# Substitutions in a minibinder designed against a MoaD/ThiS family protein

The starting design was a helical minibinder of 88 residues, modelled with its second and third helices lying against a MoaD/ThiS family protein from Alphaproteobacteria.

Target sequence: MKVLFFGRPADRLGRSRDIALPEDATVGGVRNALAKEDGAAALLLEPGIRASVDRQICDDRTPVTDASEIAFFSAFSGG

Starting binder sequence: GLEEFEEFREAISGEEARKFFEEQIKKLLKLIKEAKKKGAPKSKKIEILTDFIGLLEFFRVHFLKFPSEIKNIFNELISYVKKELGLN

Here is the predicted structure of the unmutated complex.
């Protein structure tokens, strides 16, 4: 599956990665899988790092497949 | 202010995405105001700018109706935020 990064995620991890679909096939599962493989990806676990799946801004419970396009980006916090 | 971002916001496809962008810009403007008030260090101002550029790229790639027409607006908004932060 393809994972895109923007903002601080991109600075830390690069523009994109290809990963295996995690056993927990959700946005949250993808964050955890990346953080296990690469300590630098632990930033994805911070609350200000939001996600989209197939061009829809979504939460961590959103299901993903091998065909999904996931993006992580820095959102401004304060709400 | 918020009016500077209106043209970019209108180019975003989807009402939910436009609303999310507007909320992000309101938070950005508050952060800029606070950074100026507190005399934030250059490193913090660069961090805010970097996050803003990432947000614009995210919207450019995923949500713009007419991505080829937005190039000048993209650069103008980056310059505007840079100027507001005092990063010349």
């Amino acid at each position: 599956m393809k994972v895109l990064f923007f903002g601080r995620p991109a600075d830390r991890l690069g523009r994109s990665r290809d990963i295996a679909l995690p056993e927990d096939a959700t946005v949250g599962g993808v964050r955890n899988a990346l953080a296990k493989e690469d300590g630098a990806a632990a930033l994805l676990l911070e609350p200000g790092i939001r996600a989209s799946v197939d061009r829809q801004i979504c939460d961590d419970r959103t299901p993903v497949t091998d065909a999904s396009e996931i993006a992580f980006f820095s959102a401004f916090s304060g709400g | 202010g918020l009016e500077e971002f209106e043209e970019f916001r209108e180019a975003i496809s989807g009402e939910e995405a436009r609303k999310f962008f507007e909320e992000q810009i309101k938070k950005l403007l508050k952060l800029i105001k606070e950074a100026k008030k507190k005399g934030a260090p250059k490193s913090k101002k660069i961090e805010i700018l970097t996050d803003f550029i990432g947000l614009l790229e995210f919207f450019r790639v995923h949500f713009l109706k007419f991505p080829s027409e937005i190039k000048n607006i993209f650069n103008e908004l980056i310059s505007y935020v840079k100027k507001e932060l005092g990063l010349n």

Helix 3 placed F58 on a strand surface formed by target F6, S52, I57, A71 and F73, while D51 made a salt bridge with target R8. Side chains from both helices surrounded target F76, a loop residue. Throughout, residues belong to the binder unless labelled as the target's. All structures and outcomes here were computed by structure prediction rather than measured, and real binding may differ.

## Trial 1. I48->Y and E57->W

In helix 3, I48 grazed target F76 and E57 rested against target F6. Making both aromatic left computed binding essentially unchanged, and the starting design remained the parent sequence. Y48 and W57 kept the same partners, and T50 gained contact with target G7 and R8. The extra bulk appeared to be tolerated without benefit.

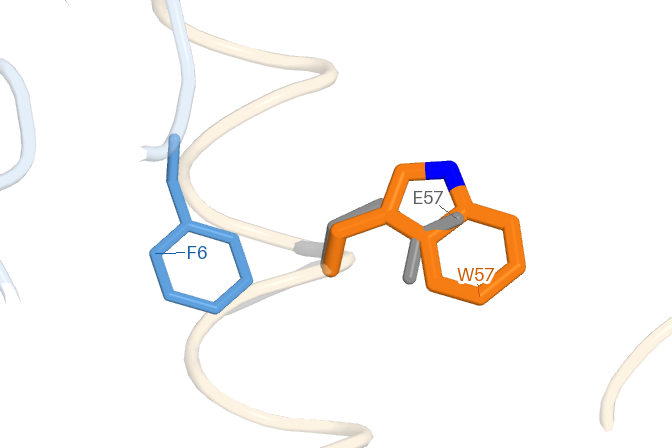
E57->W beside target F6, with the old side chain gray, the new one orange and the target blue, as in all close-ups. Throughout, dashed lines are the polar contacts of just the one model drawn; the discussion ignores those that don't recur across predictions.

## Trial 2. L55->Y and F58->I

L55 in helix 3 touched target F73 and F76, and F58 covered the strand surface. The pair was predicted to weaken binding greatly and was discarded. The variant could not be placed reliably on the target. Loss of the broad F58 ring and crowding by tyrosine were both plausible causes.

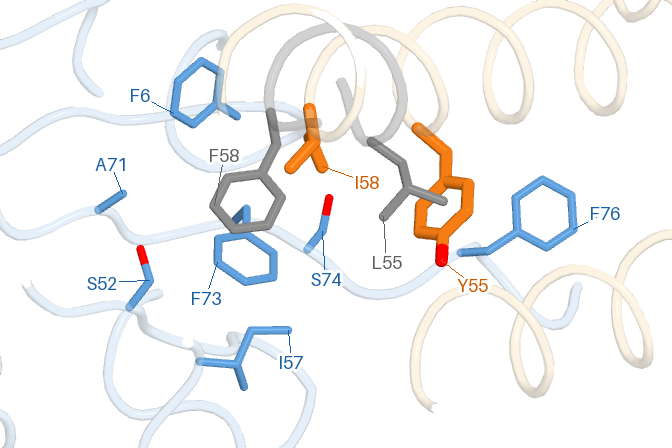
F58->I and L55->Y with target F6, S52, I57, A71, F73, S74 and F76.

## Trial 3. F52->L, G54->E and F63->L

Along helix 3, F52 contacted target F76, G54 lay just within reach of target F6 and G7, and F63 met target R55. Computed binding went down sharply, so the parent sequence was kept. E54 hydrogen-bonded to the backbone of target G7, but L52 only brushed target F76, L63 had no stable partner, and the D51 salt bridge disappeared. Smaller hydrophobic groups, or a side chain where glycine had left room, may have shifted the helix.

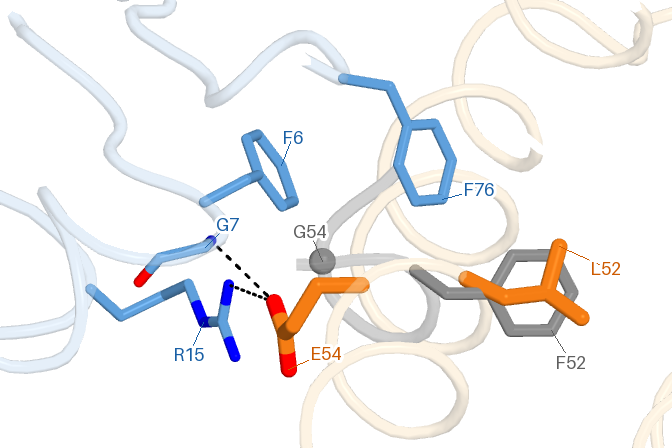
G54->E and F52->L with target F6, G7, R15 and F76.

## Trial 4. I32->L and E34->K

Neither I32 nor E34, both in helix 2, made lasting contact with the target. Together the substitutions were predicted to strengthen binding, and both entered the parent sequence. L32 and K34 also lay off the interface, so contacts did not explain the gain. Altered helix packing or surface charge may have contributed.

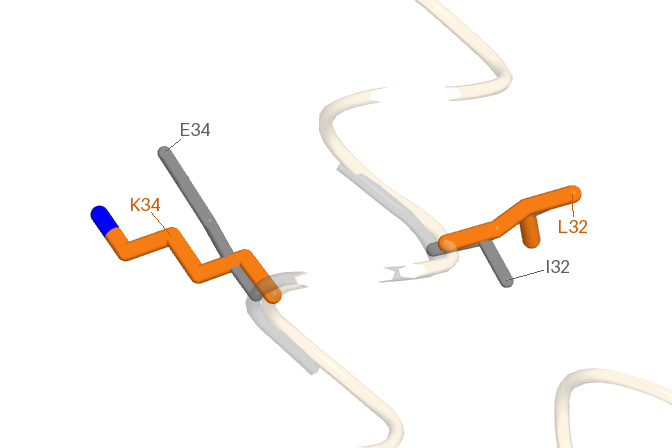
I32->L and E34->K, with no target residue near enough to draw.

## Trial 5. T50->W, G54->Y and H62->K

In helix 3 of the new parent sequence, T50 touched target G7 and R8, G54 skimmed target F6 and G7, and H62 contacted target F6 and R55, with a backbone hydrogen bond to the latter. A large drop in computed binding followed, and the variant was set aside. No dependable binding arrangement emerged. Large rings at positions 50 and 54 may have obstructed the close approach to the target, although replacing H62 could also have mattered.

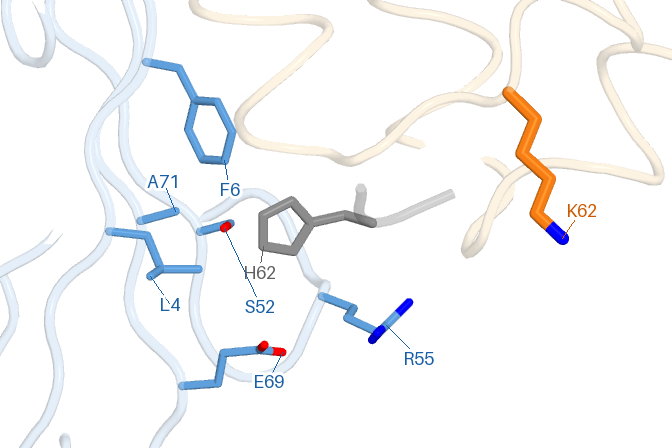
H62->K, overlaid on the earlier design's pose, with target L4, F6, S52, R55, E69 and A71.

## Trial 6. K30->R and D51->E

K30 in helix 2 met target G79. D51 in helix 3 paired with target R8, hydrogen-bonded to target S74 and touched target F76. Computed binding went down, and neither substitution was retained. E51 kept only the contact with target F76, while R30 grazed target G78 and G79. Both charges were conserved, which suggested a geometric cause: glutamate may have been too long for the polar interactions made by aspartate.

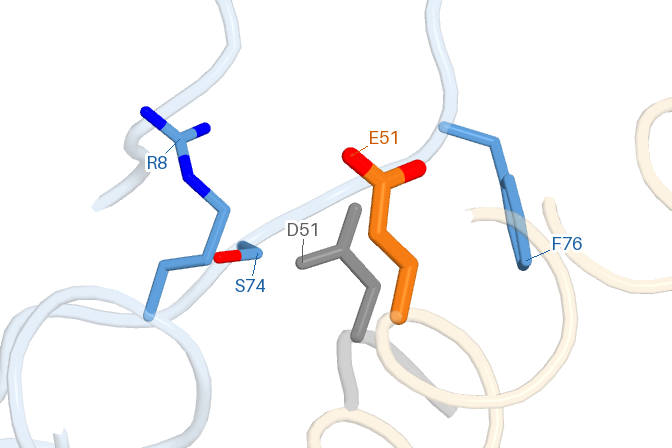
D51->E with target R8, S74 and F76.

## Trial 7. F52->L, F58->W and F63->D

These phenylalanines of helix 3 contacted target F76, the strand surface and target R55, respectively. Replacing them was predicted to weaken binding severely, and the parent sequence stood. The modelled complex was too uncertain for contacts to be assigned. Tryptophan may have fitted the central site poorly, but its effect could not be separated from the loss of the flanking rings.

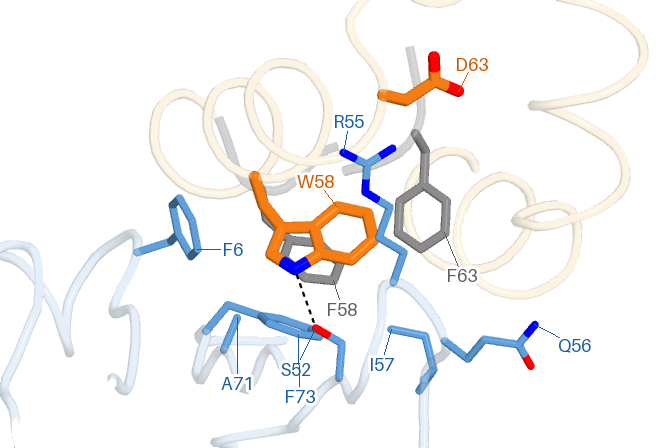
F58->W and F63->D with target F6, S52, R55, Q56, I57, A71 and F73.

## Trial 8. L55->Y and F58->L

L55 bridged target F73 and F76, one helical turn from F58 on the strand surface. Computed binding fell steeply, and the pair was dropped. Y55 touched only target F76, and L58 reached target F6 and F73 but no longer target S52, I57 or A71. As in trial 2, an aliphatic residue probably covered the surface less well, though both variants also carried Y55.

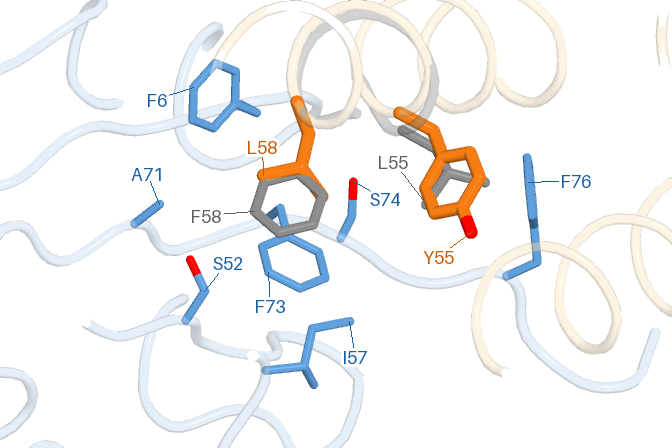
F58->L and L55->Y with target F6, S52, I57, A71, F73, S74 and F76.

## Trial 9. K27->G and F63->Y

K27 in helix 2 lay along target F76, S77 and G78, and F63 in helix 3 leaned on target R55. Predicted binding held level, leaving the parent sequence in place. G27 gave up most of the loop contact, whereas Y63 touched target I57 and hydrogen-bonded to the backbone of target R55 and I57. Gains and losses may have cancelled, or each may have been small.

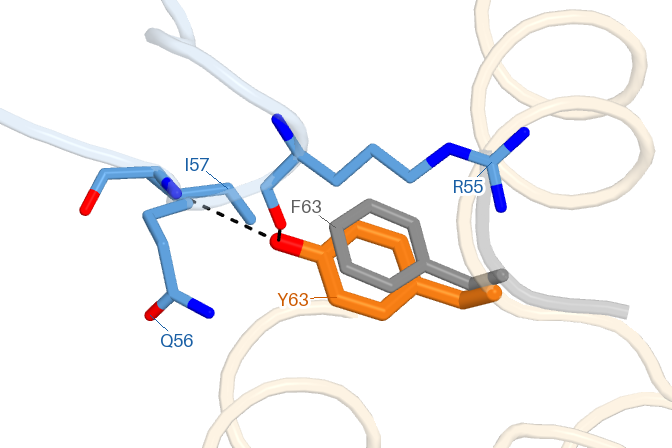
F63->Y with target R55, Q56 and I57.

## Trial 10. K30->R and I48->W

K30 in helix 2 contacted target G79, and I48 in helix 3 sat at the edge of target F76. The substitutions had no appreciable effect on computed binding and were not kept. R30 only brushed target G78, and W48 remained marginal to target F76, suggesting that both positions were peripheral. This also made D51->E the likelier cause of the loss in trial 6.

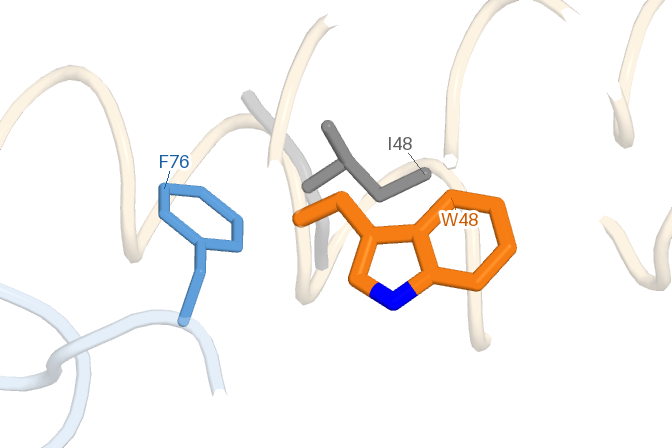
I48->W with target F76.

## Trial 11. Q24->W and F63->W

Q24 in helix 2 contacted target A75 and F76 and hydrogen-bonded to the latter's backbone, while F63 met target R55. The tryptophans were predicted to weaken binding substantially and were rejected. W63 still touched target R55, but W24 kept only its packing against target F76, and K27 lost its contacts with that loop. A bulky ring in place of the amide may have disrupted the fit there.

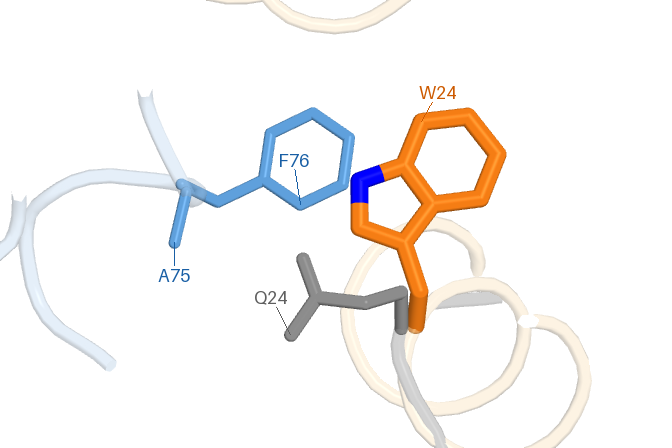
Q24->W with target A75 and F76.

## Trial 12. E57->D and V61->I

Both helix 3 residues bordered target F6, and V61 also made a backbone hydrogen bond with target R55. Computed binding stayed about the same, and the parent sequence was retained. D57 and I61 preserved these interactions, consistent with some tolerance for conservative changes around target F6.

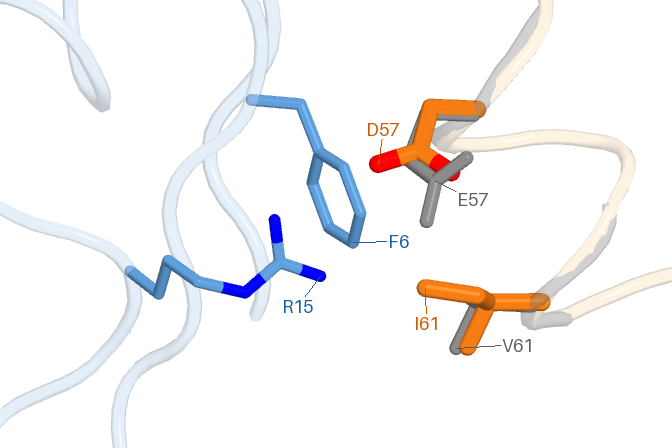
V61->I and E57->D with target F6 and R15.

## Trial 13. K27->I and S68->K

K27 ran beside target F76, S77 and G78, whereas S68 in helix 4 had no regular target partner. No clear change in binding was predicted, and neither substitution was adopted. I27 maintained the loop contacts and K68 stayed off the interface. Position 27 therefore seemed not to need a positive charge.

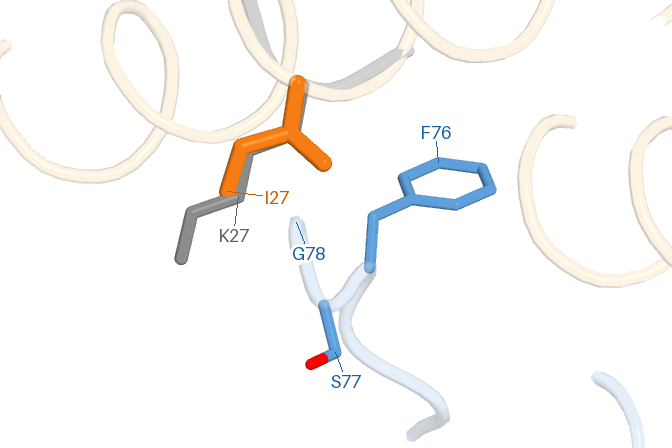
K27->I with target F76, S77 and G78.

## Trial 14. E10->K and K27->I

The same replacement of the loop-contacting K27 was combined with a charge reversal at E10, a helix 1 residue outside the interface. Computed binding was again comparable to that of the parent sequence, which was kept. I27 touched target F76 and S77, and K10 found no stable partner. Contact with target G78 appeared dispensable.

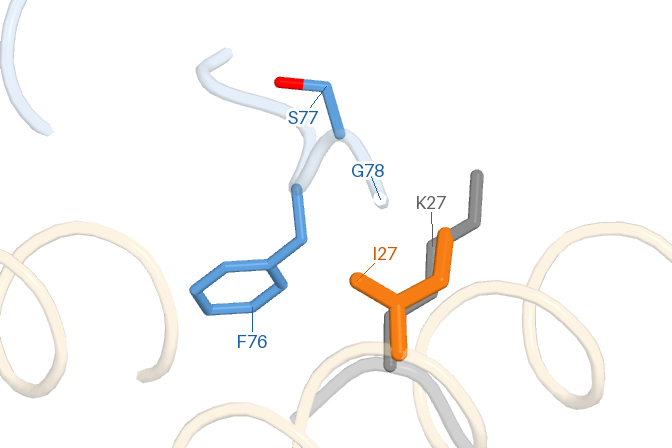
K27->I beside target F76, S77 and G78.

## Trial 15. K27->Y, L55->E and F58->L

K27 flanked the target loop, L55 contacted target F73 and F76, and F58 occupied the strand surface. With all three replaced, computed binding went far down, and the variant was abandoned. Its position on the target could not be established. A charge at a hydrophobic site, together with loss of the central ring, offered a likely explanation.

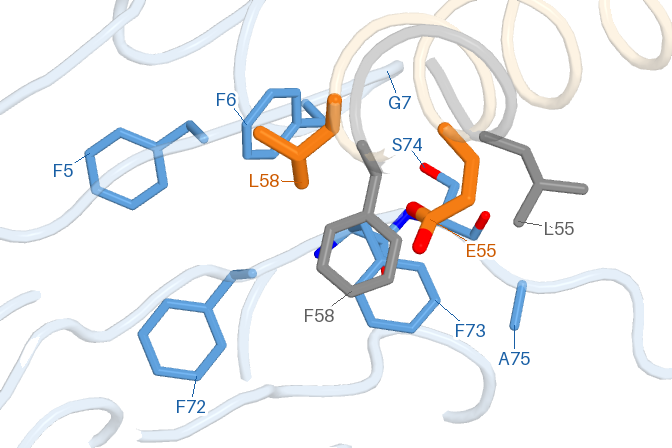
F58->L and L55->E, overlaid on the earlier design's pose, with target F5, F6, G7, F72, F73, S74 and A75.

## Trial 16. E16->Q, I53->T and L64->I

E16 in helix 2 made glancing contact with target Q56. I53 in helix 3 and L64 in the following loop had no consistent target contact. The combination was predicted to strengthen binding and became the parent sequence. Q16 hydrogen-bonded to the backbone of target I57 and F20 gained contact with target R50, while T53 and I64 remained off the interface. The new bond may have helped, but no substitution was tested alone.

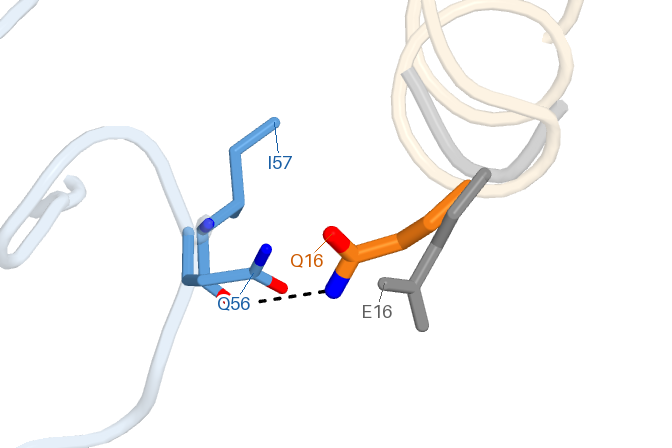
E16->Q with target Q56 and I57.

## Trial 17. Q16->E, K27->I and I46->K

Q16 held the hydrogen bond to target I57, K27 lined the target loop, and I46 in helix 3 lay outside the interface. Computed binding hardly moved, so the parent sequence kept Q16, K27 and I46. E16 returned to grazing target Q56, I27 preserved the loop contacts, and K46 had no lasting partner. This argued against the Q16 hydrogen bond alone explaining the preceding gain.

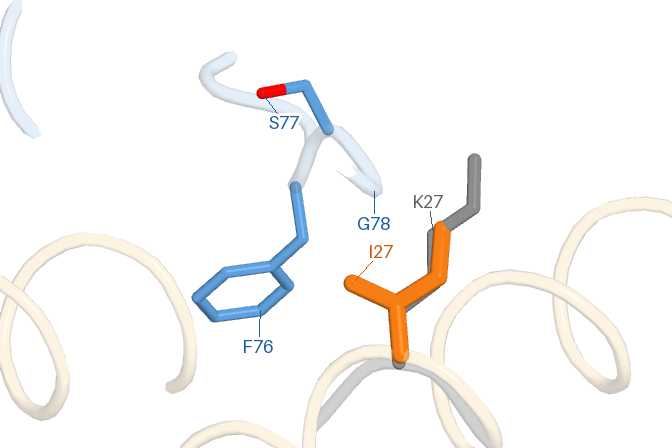
K27->I alongside target F76, S77 and G78.

## Trial 18. F20->I, K27->I and K37->E

Within helix 2, F20 contacted target R50, I57 and F73, K27 met the target loop, and K37 had no stable target contact. The set was predicted to leave binding much as it was and was not carried forward. I20 reached only target I57, I27 kept the loop contacts, and E37 stayed clear. The ring at position 20 thus appeared replaceable in this setting.

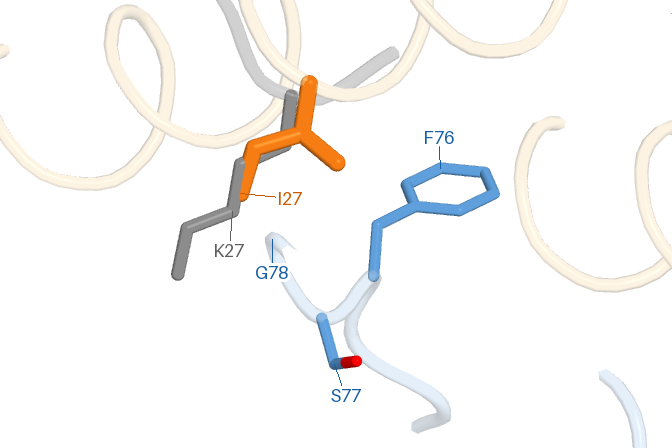
K27->I shown with target F76, S77 and G78.

## Trial 19. R9->E and F74->I

Neither R9 in helix 1 nor F74 in helix 4 engaged the target consistently. Computed binding went up, and both substitutions were retained. E9 and I74 likewise lay off the interface, while F20, K27 and L55 lost contact with target R50, S77 and F76, respectively. The contacts did not account for the gain, which may have arisen through charge or internal packing.

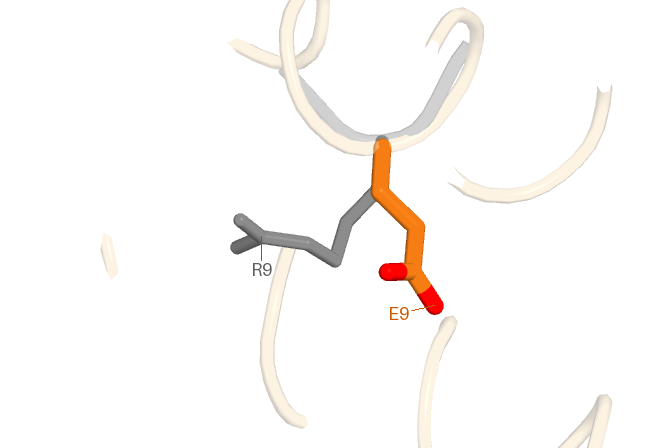
R9->E, with no target residue near enough to draw.

## The final design and what the predictions favored

The best design came from trial 19 and carried R9->E, E16->Q, I32->L, E34->K, I53->T, L64->I and F74->I. Its computed binding was far stronger than that of the starting design, and its interface was predicted with confidence.

Final binder sequence: GLEEFEEFEEAISGEQARKFFEEQIKKLLKLLKKAKKKGAPKSKKIEILTDFTGLLEFFRVHFIKFPSEIKNIINELISYVKKELGLN

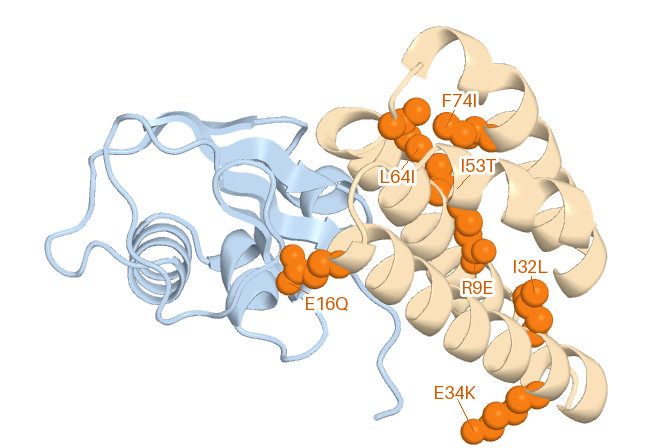
The whole final complex, with the target pale blue, the binder pale orange and side chains that differ from the start as orange spheres.

The predictions favored preserving the original interface, with gains arising from grouped substitutions mostly outside it. On the target's strands, they favored phenylalanine at position 58 with leucine at 55, bordered by V61, H62 and an aromatic residue at 63. Around target F76, they favored a hydrophobic pocket of L28, L31 and F52 with well-fitted polar groups at its rim: Q24 for the loop backbone, and the short acidic D51 for target R8 and S74.

Positions 20, 27, 30, 48, 57 and 61 accepted some variation without predicted benefit. The changes to avoid, all inferred from combined substitutions, were replacing F58, putting tyrosine or glutamate at 55, shrinking F52 and F63, lengthening D51, and adding bulk at 24, 50 or 54, where the binder lay close to the target.